Side-chain variants of a minibinder against a Bradymonadales CaiB/BaiF family protein

The target, a CaiB/BaiF family protein from Bradymonadales, or possibly one domain of it: MNDTIPLGRREFEKALNDLLRAYQSTEEGQASYHSDDSVRCHHCMFTTGSTDCSFCTYCRDCQNCTYCTQCNECEHCHQSSYCVRSKRCASSSYLILSQDCTDCVFCFGCVGLVKKEFHILNQKFPRDRYFKLVKELKAALQIP

The starting minibinder, of 63 residues: SLPPPTEEMIQQMRRMLTEFQDAYAEDPEAGIKILRKAIEAAENNGFSKSDIEAAKRMLRALQ

Modelled complex:
């Protein structure tokens, strides 16, 4: 069965990636919250309770995330890791309760930051203070 | 090339990433040591490039 299927590894992988890109563009931009909400995870590993995710590893309860690792309850995040309850973040790590952040690391309750580190509610903190405050905030907000 | 990590390896990685944060709050050098070991383990056990780069980025932010 190879009249429509490339049998070479490189050509097949390209065709599959092209299908994924076309599929993503026809989903009404995932921002169309009238999408079917179906569980459609592609190339994911150990990802549970999630929908419309691609290339995610060890994620839980995420929606429309791509290339994310160890993220929980995130939505529309890209190339991000160890994020919790965050939305529309990209190229970021260890964001909690944050939105619209890009290229950020260690941010808690932040909105609209770019290339920032160790911020809580958009305010910068010394590194040791950041982790102590975040530990207390996680307990108070019941974040694991 | 390398096989994907096993569930046990993934659970170990999560534990190390939690341990480094607690350790860093009390002793930055101890926390950094744990994070470096986590990165080395990830490199040796088939974790994705993005997983490894995310951990390295956290390390750079701590140094």
């Amino acid at each position: 069965m190879n009249d429509t299927i490339p049998l070479g590894r490189r050509e097949f992988e390209k065709a599959l990636n092209d299908l994924l890109r076309a599929y993503q563009s026809t989903e009404e931009g995932q921002a169309s919250y009238h999408s079917d909400d179906s569980v459609r995870c592609h190339h994911c590993m150990f990802t549970t309770g999630s929908t419309d995710c691609s290339f995610c590893t060890y994620c839980r309860d995420c929606q429309n995330c791509t290339y994310c690792t160890q993220c929980n309850e995130c939505e529309h995040c890209h190339q991000s890791s160890y994020c919790v309850r965050s939305k529309r973040c990209a190229s970021s790590s260890y964001l909690i309760l944050s939105q619209d952040c890009t290229d950020c690391v260690f941010c808690f309750g932040c909105v609209g930051l770019v290339k920032k580190e160790f911020h809580i509610l958009n305010q910068k903190f010394p590194r040791d203070r950041y982790f102590k405050l975040v530990k207390e905030l996680k307990a108070a907000l019941q974040i694991p | 090339s390398l096989p994907p990590p096993t569930e046990e390896m993934i659970q170990q990685m999560r534990r190390m990433l939690t341990e480094f944060q607690d350790a860093y709050a009390e002793d930055p050098e101890a926390g950094i040591k744990i994070l470096r070991k986590a990165i080395e383990a990830a490199e040796n056990n088939g974790f994705s490039k993005s997983d490894i780069e995310a951990a390295k980025r956290m390390l750079r932010a701590l140094q």

The target site comprised loops bearing aromatic residues (Phe46, Tyr58, Tyr82, Tyr94, Phe106, Phe118) and polar ones (Thr69, Gln70, Ser91, Asp103), together with a helix presenting Arg127, Asp128, Phe131, Lys132 and Lys135. The binder met this surface with its first and third helices.

All structures and binding effects described here were computed, not measured. Each step edited the template, meaning the best design so far, and was judged against it. Edits were carried forward only where stated.

1. Helix 1 received methionine in place of Ile10 and histidine in place of Arg14. The isoleucine had rested against target Phe46 and Tyr58, and the arginine had hydrogen-bonded to the Tyr58 backbone. Predicted affinity was essentially unchanged. Met10 additionally reached target Thr57, whereas His14 only grazed target Tyr58 and Gln70, so a gain may have offset a loss.

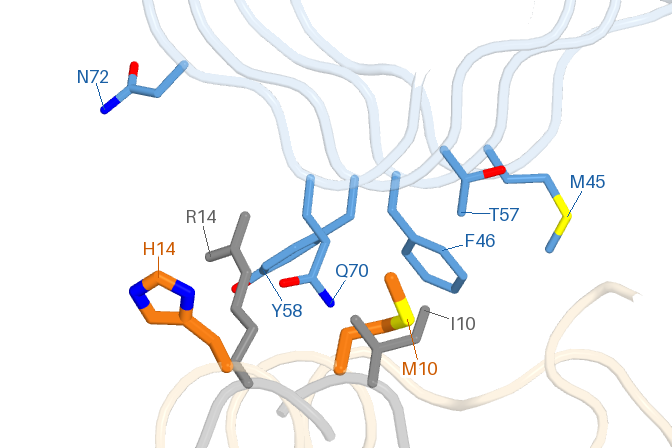
Met10 and His14 (orange) over the old side chains (gray), with target Phe46, Thr57, Tyr58 and Gln70 (blue). These views use one predicted model apiece and draw its polar contacts as dashes; the text follows the consensus of the predictions, so the two can differ.

2. Tryptophan in place of Arg14 was tried alone, again replacing the partner of the target's Tyr58 backbone. By the model, this variant was less likely to bind. It could not be placed reliably on the target, leaving the cause uncertain.

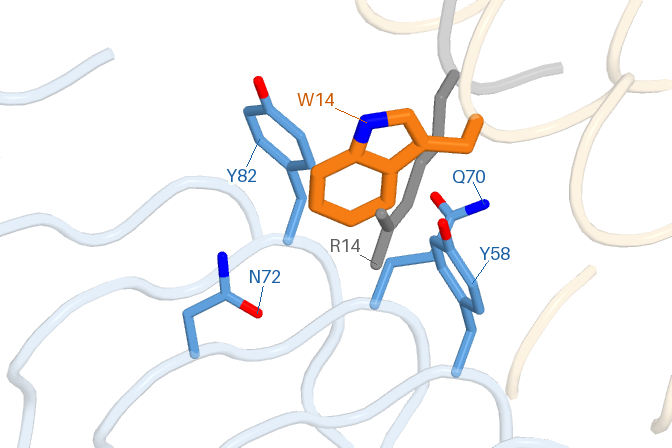
Tryptophan in place of Arg14, with target Tyr58, Gln70 and Tyr82.

3. Methionine in place of Phe20 removed a helix 1 ring that had lain against target Phe106. Predicted affinity rose sharply, and the variant became the template. Met20 hardly reached Phe106, but binder Leu17 now met target Tyr94 and binder Asp22 paired with target Lys135, while binder Arg14 lost its hydrogen bond. A flexible side chain may have let the helix settle more favorably.

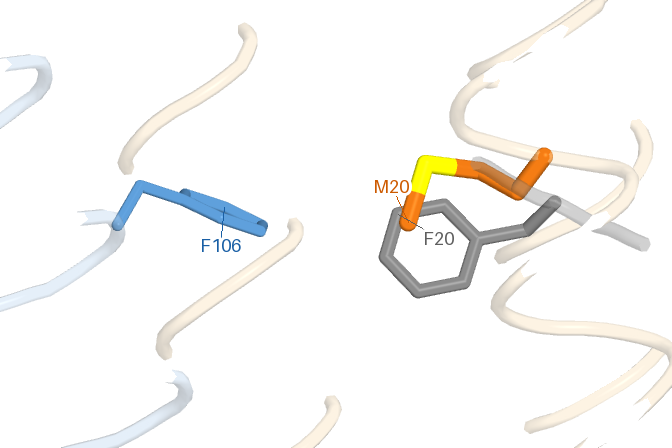
Methionine in place of Phe20, with target Phe106.

4. Helix 3 took asparagine in place of Arg57, which had formed a salt bridge with target Asp103, bonded to the Ser91 and Asp103 backbones and touched Val105. The edit was predicted to be tolerated, without benefit. Asn57 merely brushed Val105, but a new salt bridge between binder Arg60 and target Glu117 perhaps compensated.

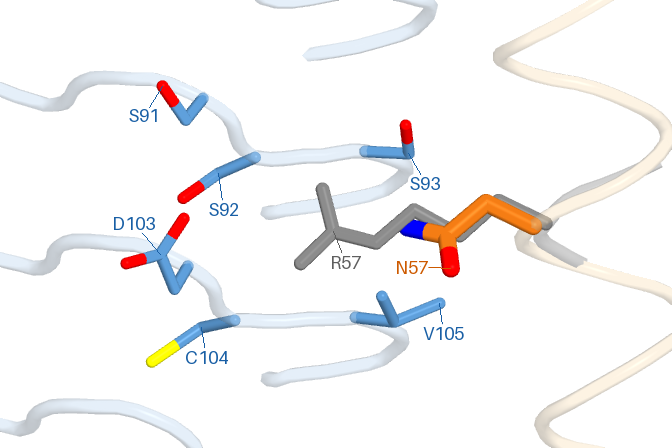
Asparagine in place of Arg57, with target Ser91, Asp103 and Val105.

5. Glycine in place of Gln21 removed a side chain that had hydrogen-bonded to target Tyr94 and lain against it and Phe131. The model judged binding more likely, and the edit was kept. Gly21 made little contact, but binder Met20 and Ala25 settled onto target Phe106 and Phe131, respectively. Closer approach by these neighbors may have outweighed losses that included the salt bridge to target Lys135.

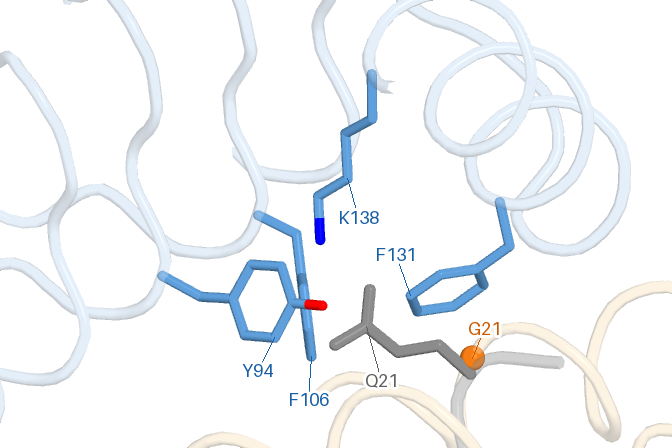
Glycine in place of Gln21, with target Tyr94, Phe106 and Phe131.

6. This step combined asparagine in place of Ala25, which had touched target Phe131 and Lys132, with tyrosine in place of Asp51, which had touched target Thr69 and bonded to Tyr82. The pair was predicted to be severely damaging. Asn25 kept the same partners, while Tyr51 extended to target Tyr58 and bonded to Gln70. Binder Arg14 lost its own bond to Gln70, suggesting competition, although neither edit was isolated.

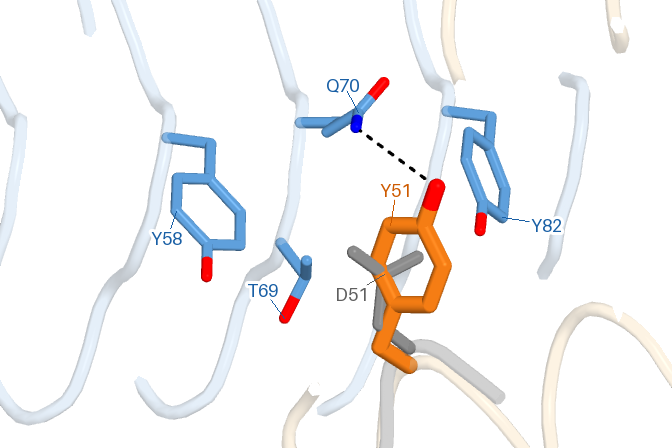
Tyrosine in place of Asp51, with target Tyr58, Thr69, Gln70 and Tyr82.

7. Tryptophan in place of Leu17 accompanied leucine in place of Gly21. The old residues, a helical turn apart, had leaned on target Tyr82 and skimmed Phe131, respectively. Predicted affinity fell steeply. No dependable binding arrangement emerged, possibly because the combined bulk crowded this face of the helix.

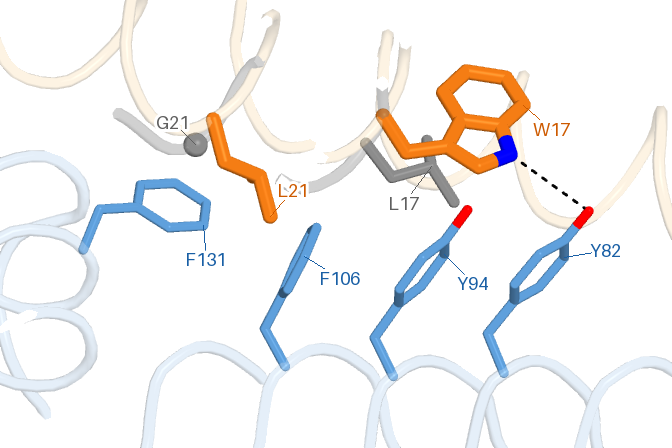
Tryptophan in place of Leu17 and leucine in place of Gly21, with target Tyr82, Tyr94 and Phe131.

8. Histidine in place of Arg14 was now tested alone, in a template whose arginine hydrogen-bonded to target Gln70 and Asn72. The edit was expected to hurt. His14 held only the Gln70 bond, plausibly for lack of reach, and binder Ala25 parted from target Phe131.

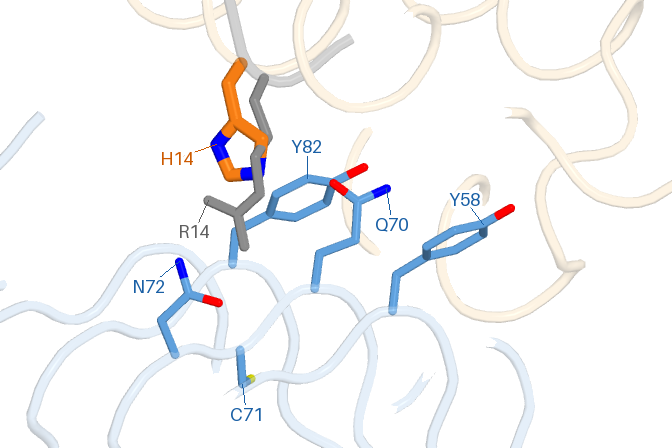
Histidine in place of Arg14, with target Gln70 and Asn72.

9. Tyrosine was put in place of both Arg14, the partner of target Gln70 and Asn72, and Arg57, the partner of target Ser91, Asp103 and Val105. Binding became less likely, by the model. Tyr14 scarcely met Gln70, and Tyr57 retained only Val105. The lost polar bonds offered a possible explanation, though the cost could not be divided between the edits.

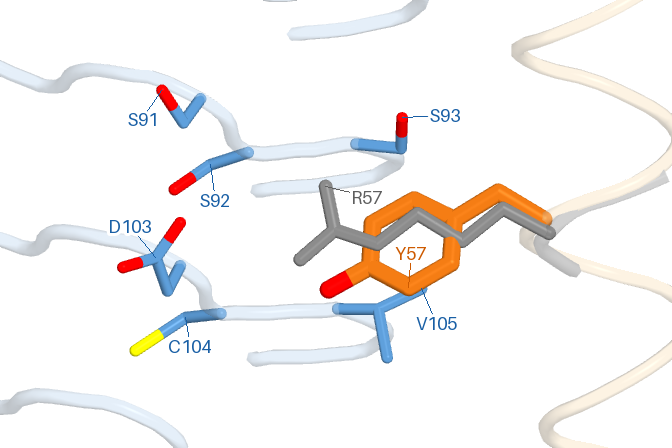
Tyrosine in place of Arg57, with target Ser91, Asp103 and Val105.

10. Methionine in place of Gly21 and aspartate in place of the terminal Gln63 altered residues in faint contact with target Phe131 and Arg127, respectively. A large fall in predicted affinity followed. Met21 lay against target Tyr94 and Phe131, and the Asp63 backbone bonded to Arg127. However, binder Met13, Met20 and Ala25 all lost aromatic partners, perhaps because the combination shifted helix 1.

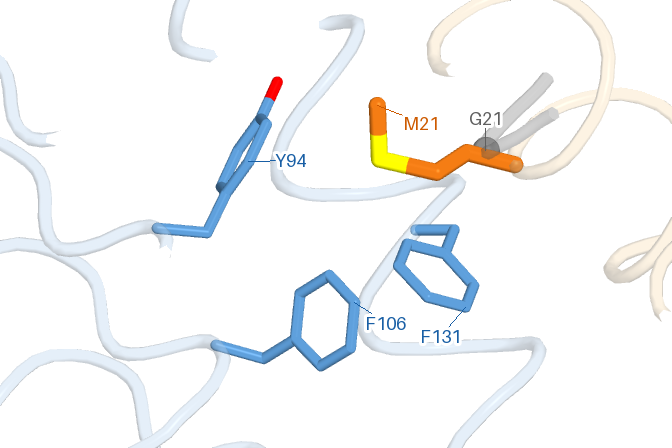
Methionine in place of Gly21, with target Tyr94, Phe106 and Phe131.

11. Lysine in place of Arg57 conserved the positive charge beside target Ser91, Asp103 and Val105. The exchange was predicted to be damaging. Lysine reproduced the hydrogen bond, salt bridge and packing, so the contacts did not explain the result.

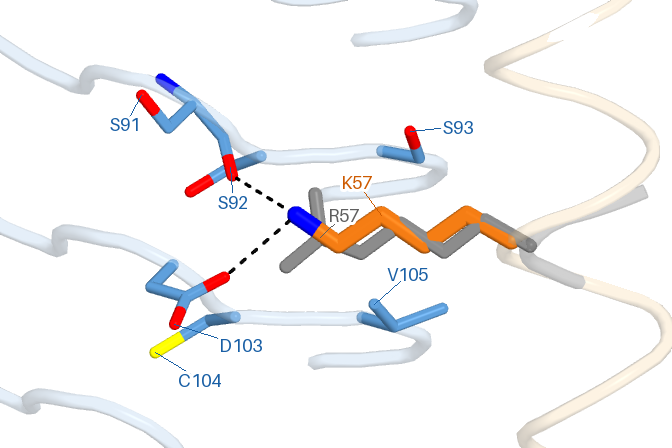
Lysine in place of Arg57, with target Ser91, Asp103 and Val105.

12. Methionine in place of Ile10, which had rested on target Tyr58, was paired with leucine in place of Ala55, a helix 3 residue without a consistent target partner. Predicted affinity rose, and both edits entered the template. Met10 kept Tyr58 and added packing and a backbone hydrogen bond with target Gln70, while Leu55 reached target Tyr82. Either longer nonpolar side chain could have improved the fit.

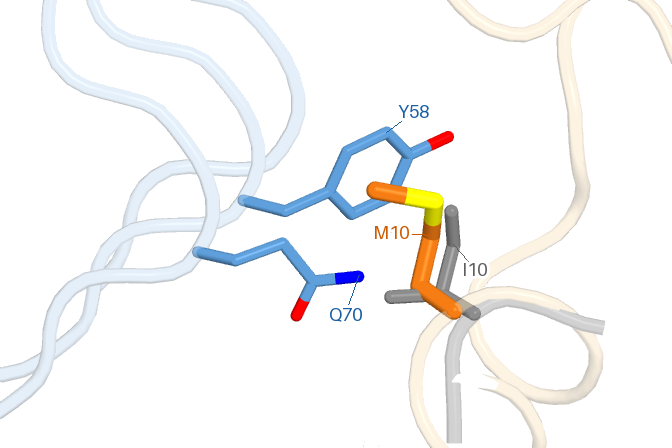
Methionine in place of Ile10, with target Tyr58 and Gln70.

13. Isoleucine in place of Asp22 came with glutamine in place of Tyr24. On the target helix, the aspartate had touched Lys135, and the tyrosine had spanned Arg127, Asp128 and Phe131. The model made this design far less likely to bind. Its position on the target was unresolved, so loss of the broad ring or the negative charge remained conjectural causes.

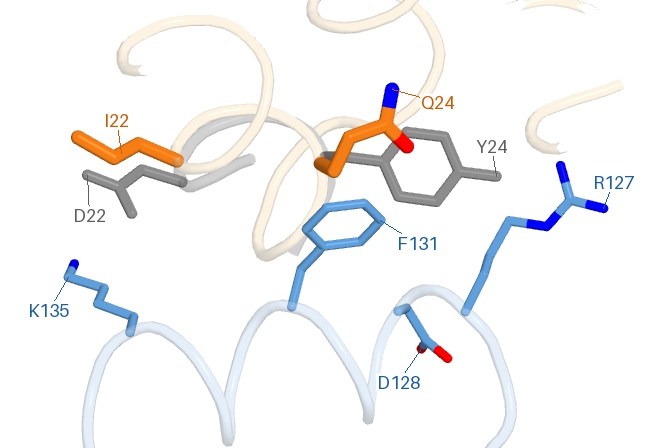
Isoleucine in place of Asp22 and glutamine in place of Tyr24, with target Arg127, Phe131 and Lys135.

14. Leucine in place of Arg14 replaced a side chain that had lain along target Gln70 and bonded to its backbone. Predicted affinity fell. Leu14 contacted target Gln70 and Tyr82, but nonpolar packing apparently did not make up for the polar group.

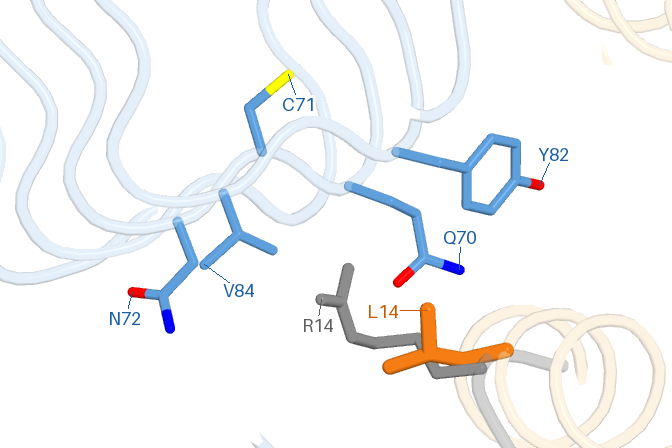
Leucine in place of Arg14, with target Gln70 and Tyr82.

15. Glutamine in place of Gly21, which had skimmed target Phe131, was combined with methionine in place of Leu35, a helix 2 residue lacking stable target contact. The pair was predicted to be advantageous and was carried forward. Gln21, the starting residue, again bonded to target Tyr94 and touched Phe131, and binder Leu17 regained Tyr94; Met35 stayed off the interface. Since glycine had been preferred in step 5, the gain may have depended on Met35 or on the intervening edits.

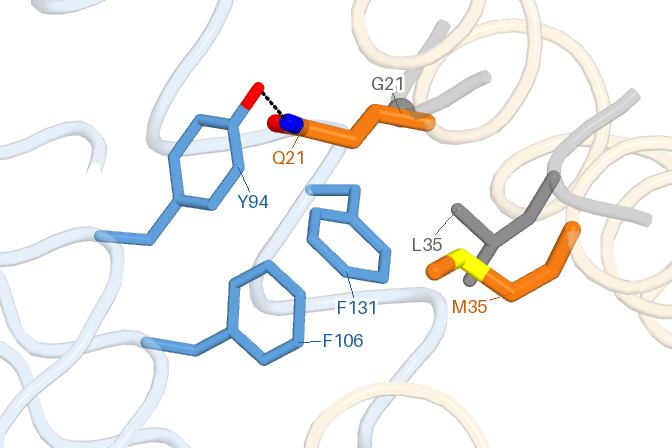
Glutamine in place of Gly21 and methionine in place of Leu35, with target Tyr94 and Phe131.

16. Glutamate was put in place of both Ala25, which had abutted target Lys132, and Gln63, which had grazed target Arg127. Together they were expected to hurt. Glu25 bonded to the Lys132 backbone and formed a salt bridge with target Lys135, while Glu63 remained peripheral. Binder Asp22 lost Lys135 and binder Arg57 lost target Val105, so new contacts may have come at the expense of existing ones.

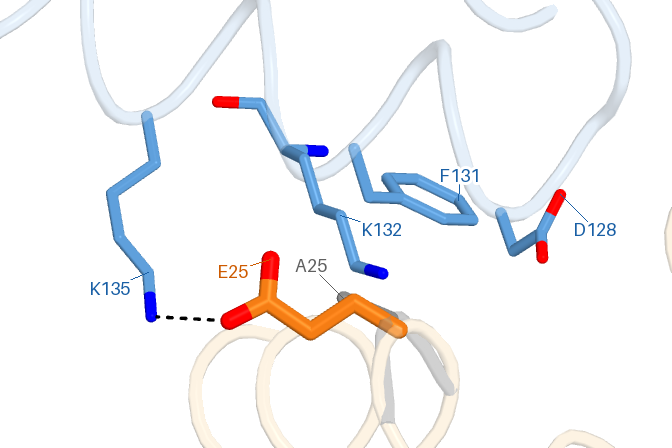
Glutamate in place of Ala25, with target Lys132 and Lys135.

17. Serine in place of Met10 and arginine in place of Tyr24 changed the partners of two target patches: Tyr58 with Gln70, and Arg127 with Asp128 and Phe131. Predicted affinity dropped greatly. Ser10 hydrogen-bonded to Gln70, but binder Gln11 lost Tyr58. Arg24 paired with Asp128 yet sat near the positive Arg127. Repulsion, reduced packing or both may have been responsible.

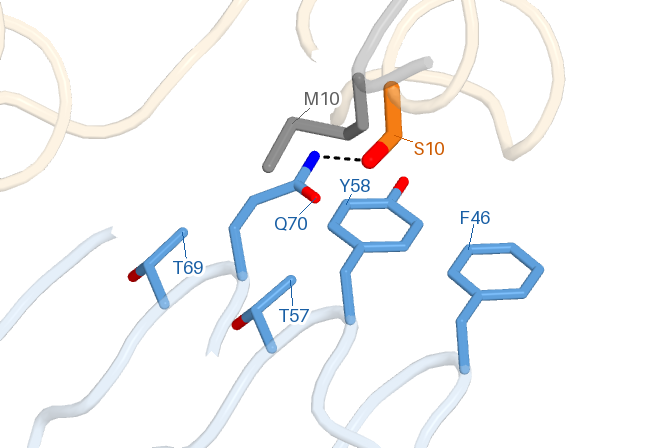
Serine in place of Met10, with target Tyr58 and Gln70.

18. Isoleucine in place of Met10 returned the starting residue to a position touching target Tyr58 and Gln70. This single edit was predicted to be damaging. Ile10 kept both partners but lost the backbone bond to Gln70, and binder Glu7 and Gln11 also lost interactions with Tyr58. Unbranched methionine probably seated this end of the helix better.

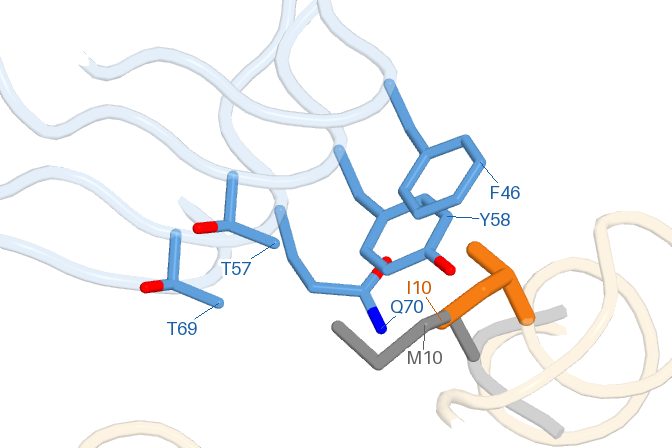
Isoleucine in place of Met10, with target Phe46, Tyr58 and Gln70.

19. Glutamate in place of Arg14, which had bonded to target Gln70, accompanied methionine in place of Leu17, which had rested on target Tyr82 and Tyr94. Predicted affinity held about level, and the template stood. Met17 kept both tyrosines, while Glu14 formed a salt bridge with target Arg60 that may have offset the lost bonds.

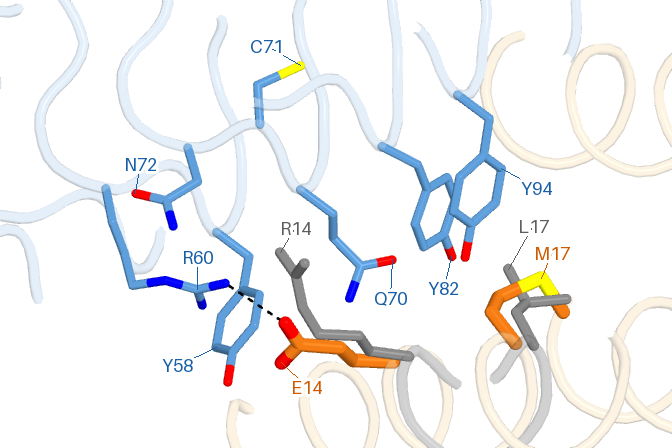
Glutamate in place of Arg14 and methionine in place of Leu17, with target Arg60, Gln70, Tyr82 and Tyr94.

The best design of the series was that of step 15: SLPPPTEEMMQQMRRMLTEMQDAYAEDPEAGIKIMRKAIEAAENNGFSKSDIEALKRMLRALQ

It differed from the start by Met10, Met20, Met35 and Leu55. By the model it was far more likely to bind, and its interface was predicted with confidence.

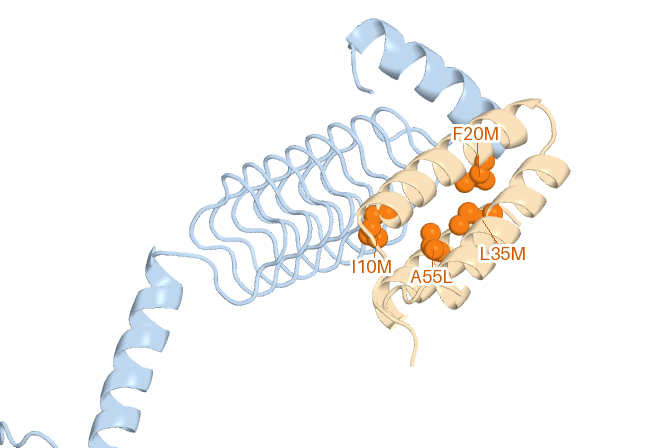
The final complex, with the target pale blue, the binder pale orange and side chains differing from the start as orange spheres.

Overall, the predictions favored a binder that covered the target's aromatic residues and placed polar bonds alongside. On helix 1, this meant methionine at position 10 against target Tyr58 and Gln70, a medium nonpolar residue at 17 against target Tyr82 and Tyr94, and Asp22, Tyr24 and a small Ala25 facing the target helix. Methionine over phenylalanine at 20 was the clearest single gain. Position 14 favored arginine over histidine, leucine or tryptophan, although glutamate was tolerated in a pair, and position 21 suited glycine or glutamine according to context.

On helix 3, Asp51 bonded to target Thr69, and the nonpolar Met58, Ala61 and Leu62, never varied, covered target rings including Phe106 and Phe118. Binder Arg57 paired with target Asp103, but asparagine was tolerated there and lysine was not, so charge alone was a poor guide. The predictions disfavored combinations that put bulky nonpolar or aromatic residues at binder positions 17, 21 or 51, enlarged Ala25 or removed Tyr24, even when these created new contacts.